The target was a response regulatory domain-containing protein from Chloroflexota.

Target sequence: MAIPTDTRVLIIDDNSGDASVLQKLLGRMDLAYDVLYDTRTLFDDLARVPKPNVVFLDLEIPGTNGYEVLTIIRSIPDFDGVPVVAYTANSAEMVNCQRAGFHSFMGKPIRSSDFASNLERILNNDPVWEVR

Starting minibinder sequence: MSELRRRFLEIAERKARRELERVLSEEELRELERARWLASFIGEAMEMLVEKKGWSEEEVREHLRGVLERSFNIAAVEFAKEVLRELGEERR

Backbone model:
Amino acid sequence: MAIPTDTRVLIIDDNSGDASVLQKLLGRMDLAYDVLYDTRTLFDDLARVPKPNVVFLDLEIPGTNGYEVLTIIRSIPDFDGVPVVAYTANSAEMVNCQRAGFHSFMGKPIRSSDFASNLERILNNDPVWEVR
Amino acid sequence: MSELRRRFLEIAERKARRELERVLSEEELRELERARWLASFIGEAMEMLVEKKGWSEEEVREHLRGVLERSFNIAAVEFAKEVLRELGEERR
Repeated sequence: MAIPTDTRVLIIDDNSGDASVLQKLLGRMDLAYDVLYDTRTLFDDLARVPKPNVVFLDLEIPGTNGYEVLTIIRSIPDFDGVPVVAYTANSAEMVNCQRAGFHSFMGKPIRSSDFASNLERILNNDPVWEVR
Repeated sequence: MSELRRRFLEIAERKARRELERVLSEEELRELERARWLASFIGEAMEMLVEKKGWSEEEVREHLRGVLERSFNIAAVEFAKEVLRELGEERR
């Protein structure tokens, strides 16, 4: 299945290197994206960015708990139905992410060979739960 | 600031000040700071829903209660649940 060309992705990750990997993958697919490198002004930032079709959320942002960020995103009705994907090096969190209601889980480092198919699944509401 | 957000944050600050009356470990201090951070953002969500979406206070409280109930059970979420519960009790 093709990914719609008007797909927008939001990346929330304080690590510019990890965010850069995702940005390069999305760029090769000609998909629009926005990046939030911290969460100190998260509510204002979410109100400012164009509404995404998917959110990639790093669980290991300093000073912030990723489960708190998920709670904030869910508190905004405009984000209802938008899949939030946990994106982390910490595979031990997978079960907790599932219980917390993350749509999907992708471990760092991202395998470029799998990313497009995984993104297509997520956008079609077919959860991805992958470690490593 | 909307009246709902103001009342929510006042309860949150009162509860946080009560916790600070105890001797807290470094980890407990970090957890309290995260709880206050989350409460601040919940307050912003309350203001947006009331001021921009025109929701009633009851609709906002029920929405946020549902969000918090579905949330992963961490100290910050439990703190926000308690603040929200107390806010609802003030209405009775």

All structures and effects on binding described here were predicted computationally, and none was measured.

Phe72 to Gln, applied to the starting design, yielded a far looser predicted binder. In a binder loop, the phenylalanine had rested against Tyr67, Asn96 and Ala100 of the target. With glutamine there, the binder could not be placed on the target with confidence. A polar amide was probably a poor replacement for a nonpolar surface against this patch. The starting design remained the reference, the best design so far and the basis for the next variant.

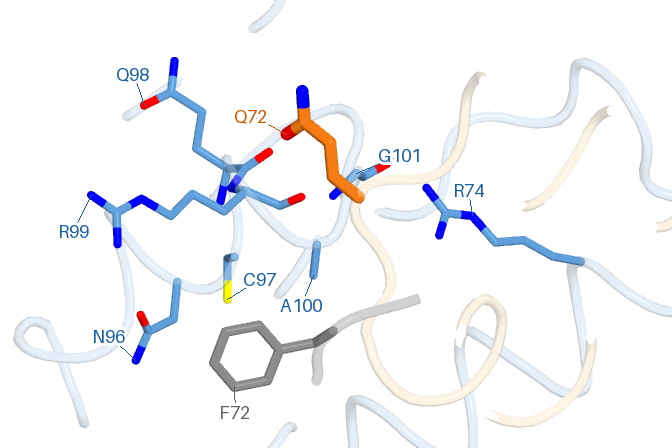
Phe72 to Gln near target Asn96, Arg99 and Ala100, with the variant laid onto the earlier pose, the old side chain in gray, the new one in orange and target residues in blue. The close-ups each come from a single predicted structure, whose polar contacts are dashed; a bond that most other predictions lack is treated as absent in the text.

Introducing Leu38 to Lys sharply decreased the binder's predicted affinity. The leucine, on binder helix 2, had lain against target Glu68 and Ile72, and the variant had no reliable bound arrangement. Although lysine can pair with a glutamate, the cost of putting a charge beside the hydrophobic isoleucine may have outweighed any such attraction. Leu38 was retained.

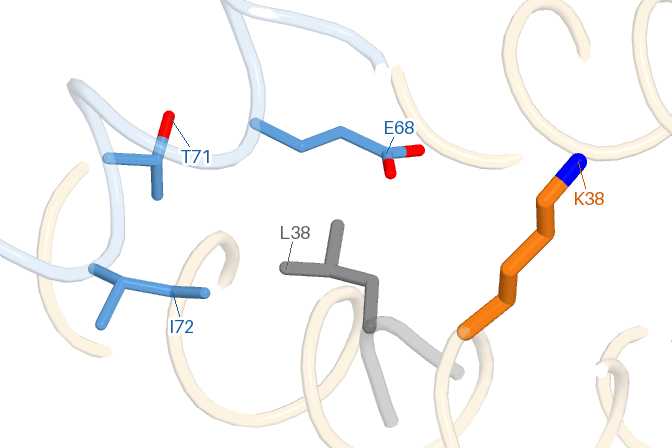
Leu38 to Lys beside target Glu68, Thr71 and Ile72.

Following Met48 to Tyr, computed affinity increased over the reference. The methionine on helix 2 had touched target Phe43 and Ile76. Tyrosine kept the contact with Phe43, gave up Ile76 and formed a hydrogen bond to target Asp78. A ring tipped with a hydroxyl plausibly suited a site where an aromatic residue and a carboxylate were both within reach. This variant became the reference.

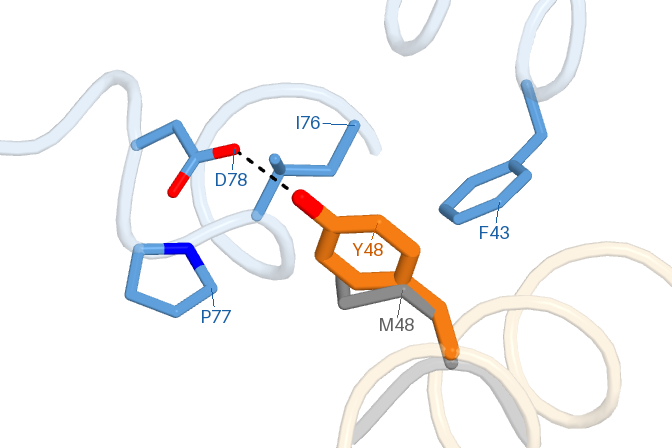
Met48 to Tyr among target Phe43, Ile76, Pro77 and Asp78.

Leu49 to Ala produced a binder expected to hold the target much more weakly. From helix 2, the leucine had covered target Pro77, whose ring offers a nonpolar surface. No dependable complex emerged with alanine, suggesting that a methyl group was too short to stand in for the leucine. The substitution was dropped.

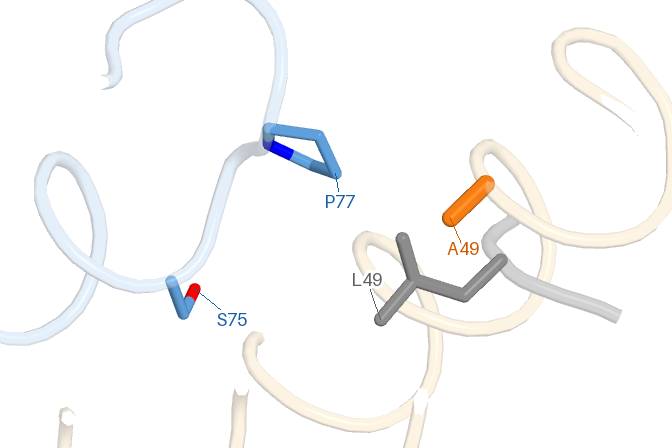
Leu49 to Ala near target Ser75 and Pro77.

Introducing Trp55 to Leu greatly lowered modelled affinity. This loop tryptophan had also leaned on target Pro77, whereas leucine made no consistent contact with the target. Elsewhere, binder Phe72 gained contact with target Arg99, and binder Ser71 lost its packing against target Thr71. The smaller side chain apparently could not span the gap to the proline, and Trp55 stayed.

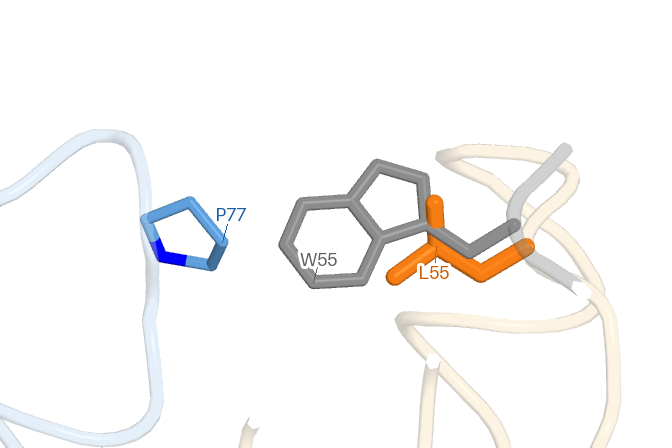
Trp55 to Leu, shown with target Pro77.

Predicted affinity was essentially maintained after Glu44 to Gln. The glutamate on helix 2 had contacted target Phe43 while sitting near the like charge of target Asp44. Glutamine preserved the contact and removed the charge, so any repulsion had probably cost little. The reference kept Glu44.

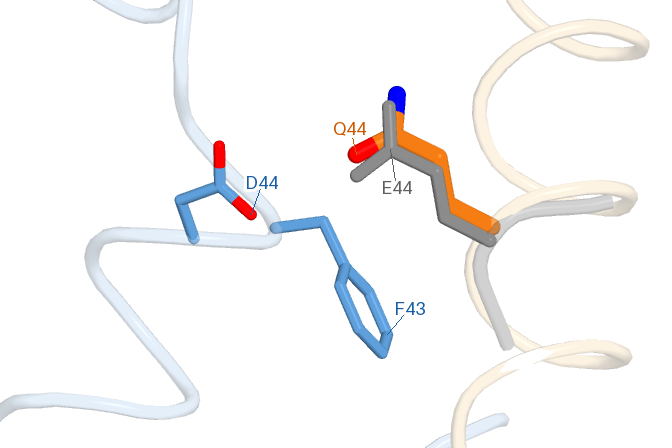
Glu44 to Gln next to target Phe43 and Asp44.

Val67 to His gave a far weaker binder in the predictions. The valine on helix 3 had nestled against target Thr71, Arg74 and Ser75, and histidine left the binder's placement uncertain. A larger, more polar ring may have been hard to accommodate so close to the target helix. The reference was unchanged.

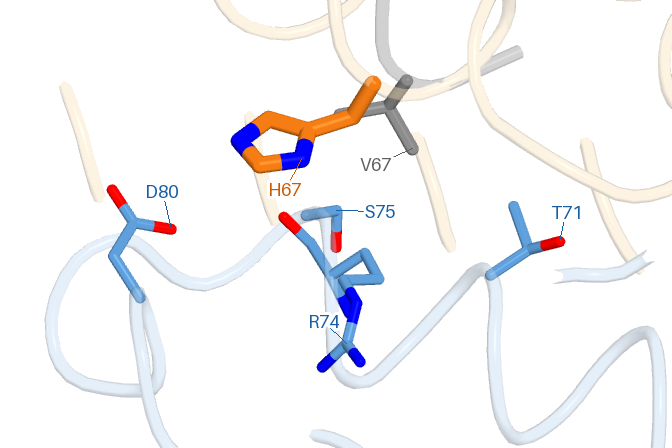
Val67 to His with target Thr71, Arg74, Ser75 and Asp80.

Introducing Ala45 to Leu decreased the binder's computed affinity. The alanine on helix 2 had only grazed target Phe43 and Ser75. Leucine engaged both more fully, but binder Leu64 lost its own contact with Ser75. Leucine may have overfilled the available space, gaining contact at a neighbour's expense. It was not carried forward.

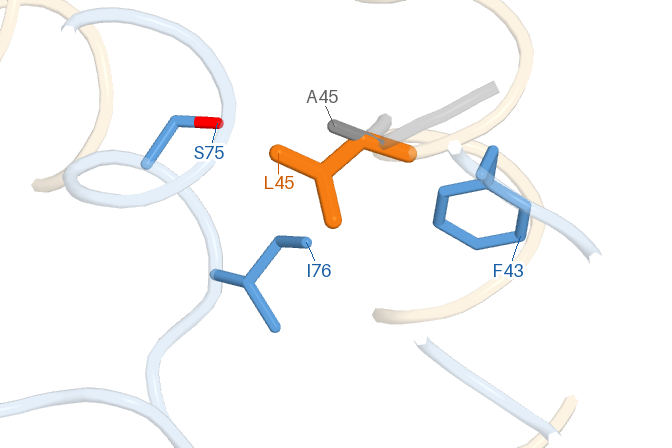
Ala45 to Leu beside target Phe43, Ser75 and Ile76.

With Trp55 to Tyr, predicted affinity fell below that of the reference. Tyrosine only brushed target Pro77, against which the tryptophan had packed, and a contact gained between binder Trp37 and target Thr64 did not compensate. Taken with the leucine variant, this suggested that the loop position needed the breadth and reach of the indole, which a single aromatic ring supplied only in part. Trp55 was kept.

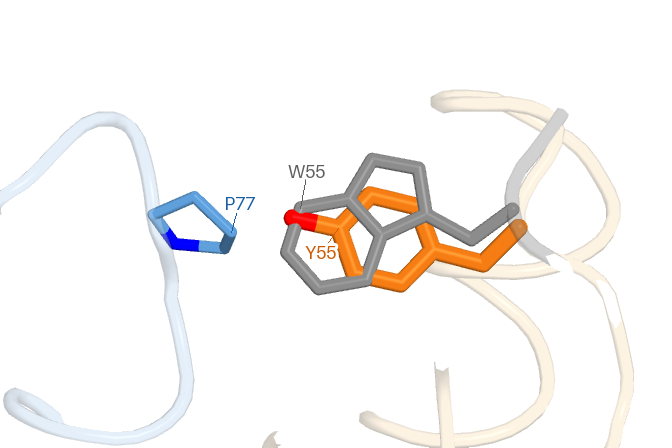
Trp55 to Tyr, shown with target Pro77.

Ser71 to Asp yielded a looser modelled binder. The loop serine had both touched and hydrogen-bonded to target Thr71, while aspartate found no stable partner. Binder Ile74 also lost contact with target Glu68, although binder Trp37 picked up target Thr64. A small hydroxyl that can donate or accept a hydrogen bond probably fitted better than a carboxylate, which only accepts and is costly to strip of water. Ser71 remained.

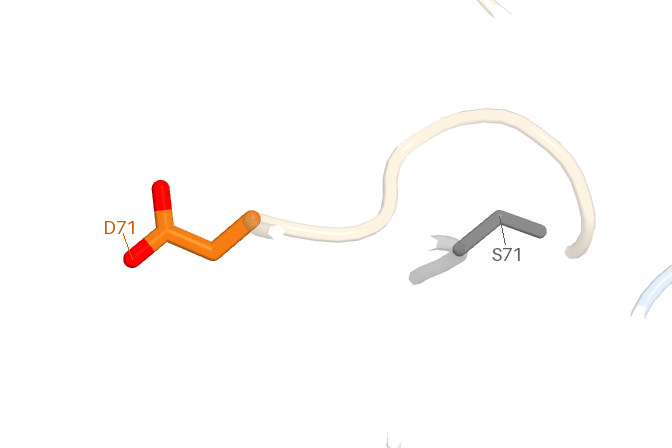
Ser71 to Asp, with the old binder laid onto the new pose and no target residue near enough to be drawn.

Introducing Arg34 to Glu increased predicted affinity. The arginine on helix 2 had formed a salt bridge with target Glu68. Glutamate still touched that residue, now with like charges close together, and also packed against and hydrogen-bonded to target Asn65. Binder Leu38 and Phe72 gained contacts with target Thr71 and Arg99, respectively, while binder Ser71 and Ile74 lost their packing against target Thr71 and Glu68. The new hydrogen bond may have helped, but the contacts did not fully explain why giving up a salt bridge was favorable. The variant, carrying Glu34 and Tyr48, became the reference.

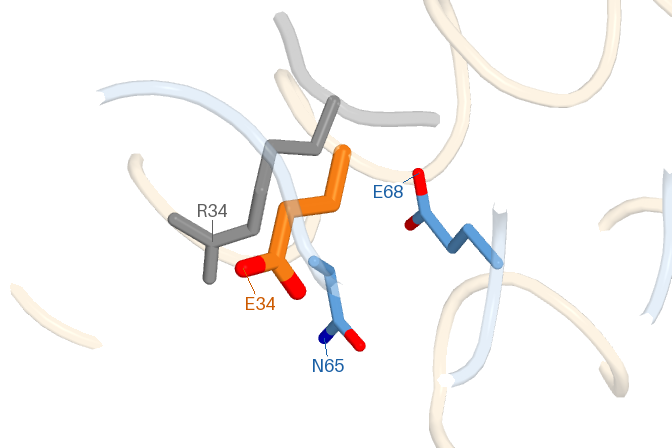
Arg34 to Glu near target Asn65 and Glu68.

Computed affinity decreased following Tyr48 to Met, a return to the starting residue. Methionine kept target Phe43 and recovered target Ile76, but the hydrogen bond to target Asp78 disappeared, as did the contacts of binder Glu34 with target Asn65. Tyrosine had now been preferred in two backgrounds, which supported a role for its hydroxyl, and it stayed in the reference.

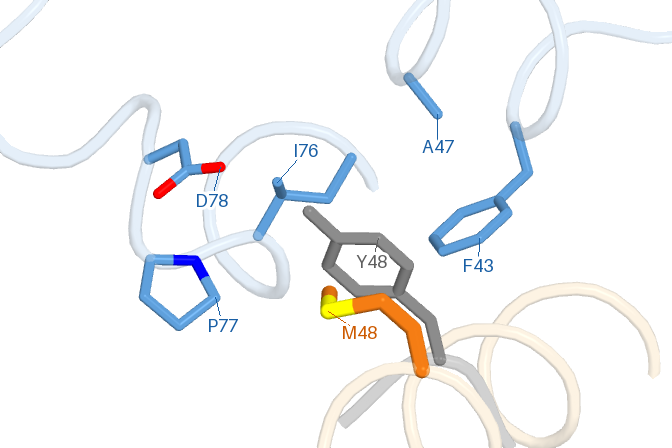
Tyr48 to Met among target Phe43, Ile76, Pro77 and Asp78.

Ala45 to Asn resulted in a much looser predicted binder. In this reference the alanine sat against target Phe43, and with asparagine no trustworthy docking was obtained. Pressing an amide against an aromatic ring may have left its polar groups without hydrogen-bond partners. The substitution was discarded.

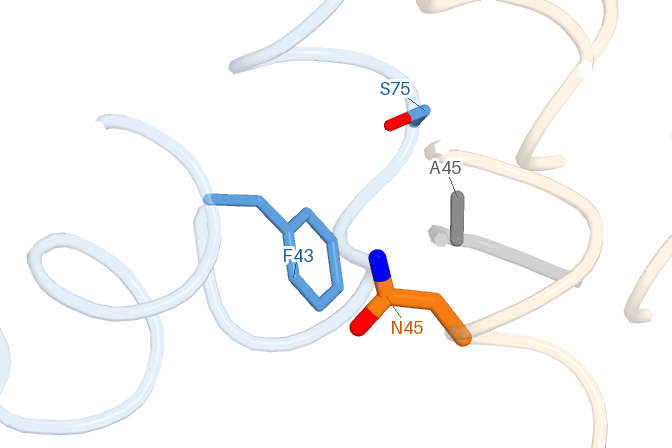
Ala45 to Asn near target Phe43 and Ser75, with the variant laid onto the earlier design's pose.

Introducing Ala45 to Val raised modelled affinity. Valine held the contact with target Phe43 and added target Ser75. Around it, binder Trp37, Phe41 and Ser71 gained packing against target Thr39, Thr41 and Thr71, respectively. Binder Leu38 lost target Glu68 and Thr71, and binder His63 no longer packed against Ser75. Alongside the leucine and asparagine results, this suggested a small nonpolar space with room for a compact branched side chain and little more. Val45 joined Glu34 and Tyr48 in the reference.

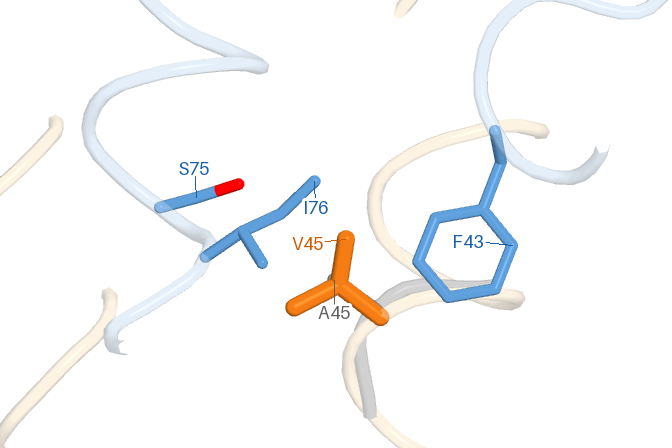
Ala45 to Val beside target Phe43, Ser75 and Ile76.

Predicted affinity dropped steeply after Val67 to Tyr. The binder's valine had been seated against target Arg74 and Ser75, and the variant could not be positioned reliably. As with histidine, a bulky ring probably kept binder helix 3 from settling against the target. Val67 was retained.

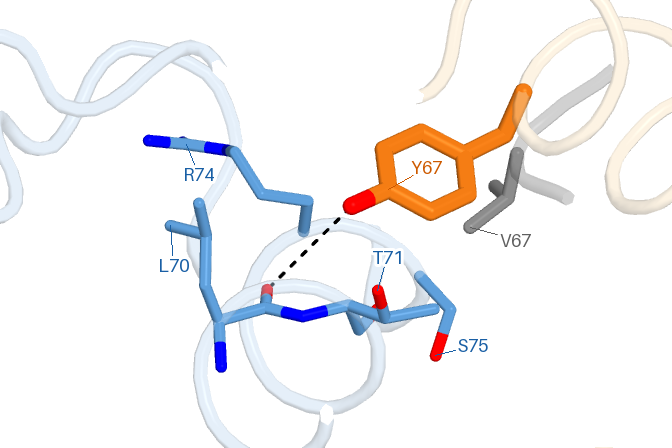
Binder Val67 to Tyr with target Leu70, Thr71, Arg74 and Ser75.

Phe41 to Gln yielded a tighter predicted binder. The phenylalanine on helix 2 had lain across target Thr41, Leu42, Phe43 and Ile72. Glutamine stayed against Ile72 and formed hydrogen bonds to the backbone of Leu42 and Phe43. Binder Trp37 also gained a hydrogen bond to the backbone of target Thr39, along with packing against target Leu42 and Val69. This seemingly hydrophobic patch thus offered backbone groups that an amide could satisfy, and the slimmer side chain may also have let the tryptophan settle closer. Gln41 was carried into the reference.

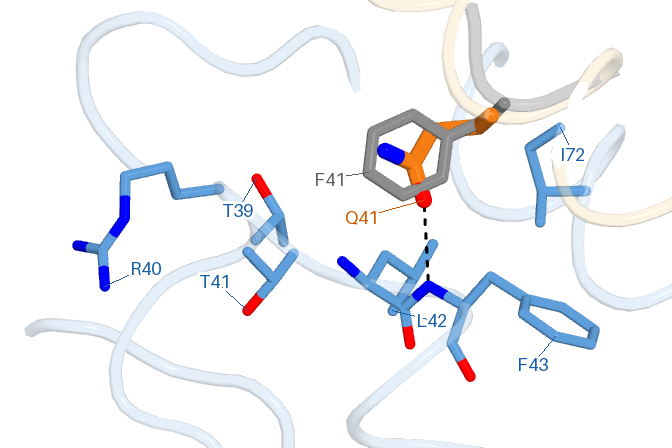
Phe41 to Gln among target Thr39, Thr41, Leu42, Phe43 and Ile72.

Introducing Phe72 to Val left computed affinity about the same. Valine kept the loop's contacts with target Tyr67 and Ala100 but did not reach target Asn96 or Arg99. Since glutamine had fared so poorly here, albeit in an earlier background, nonpolar contact with Tyr67 and Ala100 appeared to matter more than size or aromaticity. The reference kept Phe72.

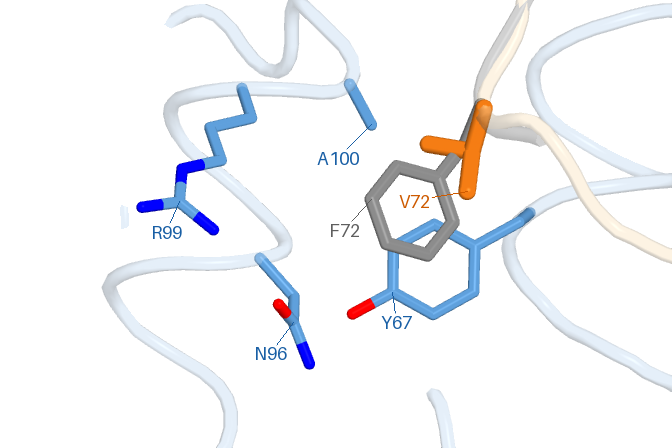
Phe72 to Val near target Tyr67, Asn96, Arg99 and Ala100.

Following Val67 to Phe, modelled affinity fell far below that of the reference. Phenylalanine retained target Arg74 and Ser75 and added target Thr71, but binder Glu34 lost its packing against target Glu68, and binder Val45 lost Ser75. Histidine, tyrosine and now a wholly nonpolar ring had all been strongly disfavored, pointing to bulk as the likely shared problem. Val67 stayed.

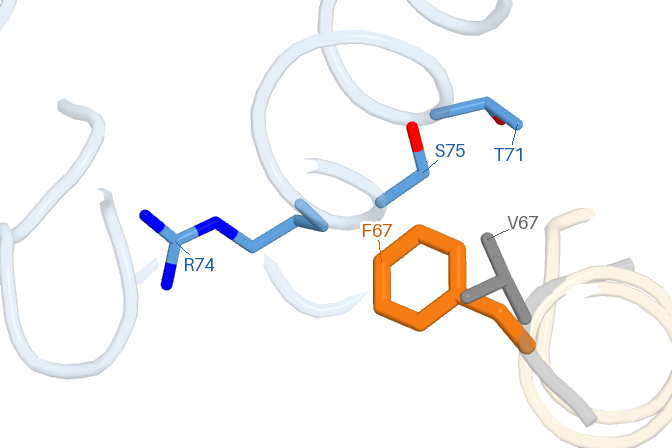
Val67 to Phe with target Thr71, Arg74 and Ser75.

Leu64 to Ile gave a binder predicted to be roughly equivalent to the reference. At this position on helix 3, both side chains only skimmed target Ser75, so moving the branch point probably changed little at the interface. Leu64 was kept.

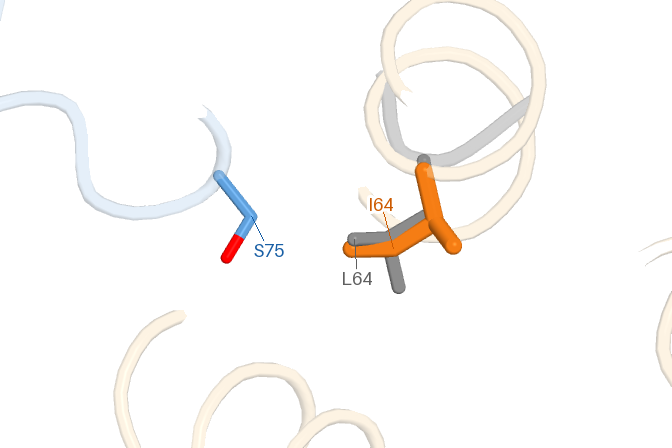
Leu64 to Ile near target Ser75.

The best design overall combined Arg34 to Glu, Phe41 to Gln, Ala45 to Val and Met48 to Tyr, all on helix 2. It was predicted to bind far better than the starting design, and its interface was modelled with confidence.

Final sequence: MSELRRRFLEIAERKARRELERVLSEEELRELEEARWLASQIGEVMEYLVEKKGWSEEEVREHLRGVLERSFNIAAVEFAKEVLRELGEERR

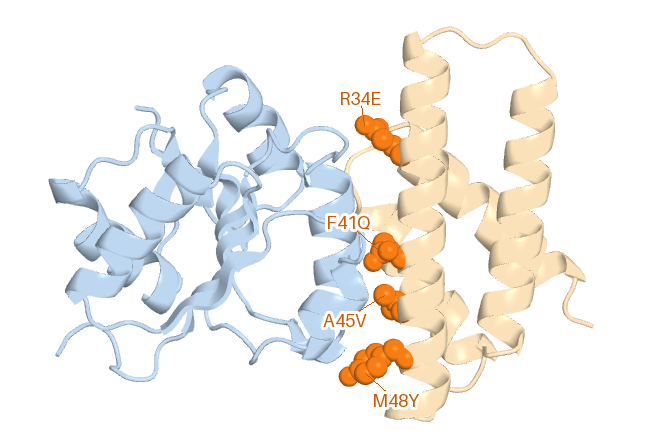
The whole final complex, with the target in pale blue, the binder in pale orange and the side chains that differ from the start as orange spheres.

Against this target, the predictions favored a binder whose helix 2 mixed close nonpolar packing with well-placed hydrogen bonds. That meant an amide at position 41 for the backbone of target Leu42 and Phe43, a compact valine at 45 against target Phe43 and Ser75, and a tyrosine at 48 reaching target Asp78. Binder Trp37 made broad contacts nearby but was never varied. Glutamate was preferred to arginine at 34 for reasons that remained unclear, since its hydrogen bond to target Asn65 was absent from the final complex.

The predictions also favored keeping binder Leu38 against target Ile72, binder Leu49 and Trp55 against target Pro77, the compact binder Val67 against target Arg74 and Ser75, and the hydroxyl of binder Ser71 at target Thr71. Binder position 72 accepted either nonpolar residue tried, and 44 and 64 tolerated conservative substitutions. The binder changes to avoid, by these predictions, were rings at 67, smaller side chains at 49 or 55, leucine at 45, polar amides at 45 or 72, lysine at 38 and aspartate at 71.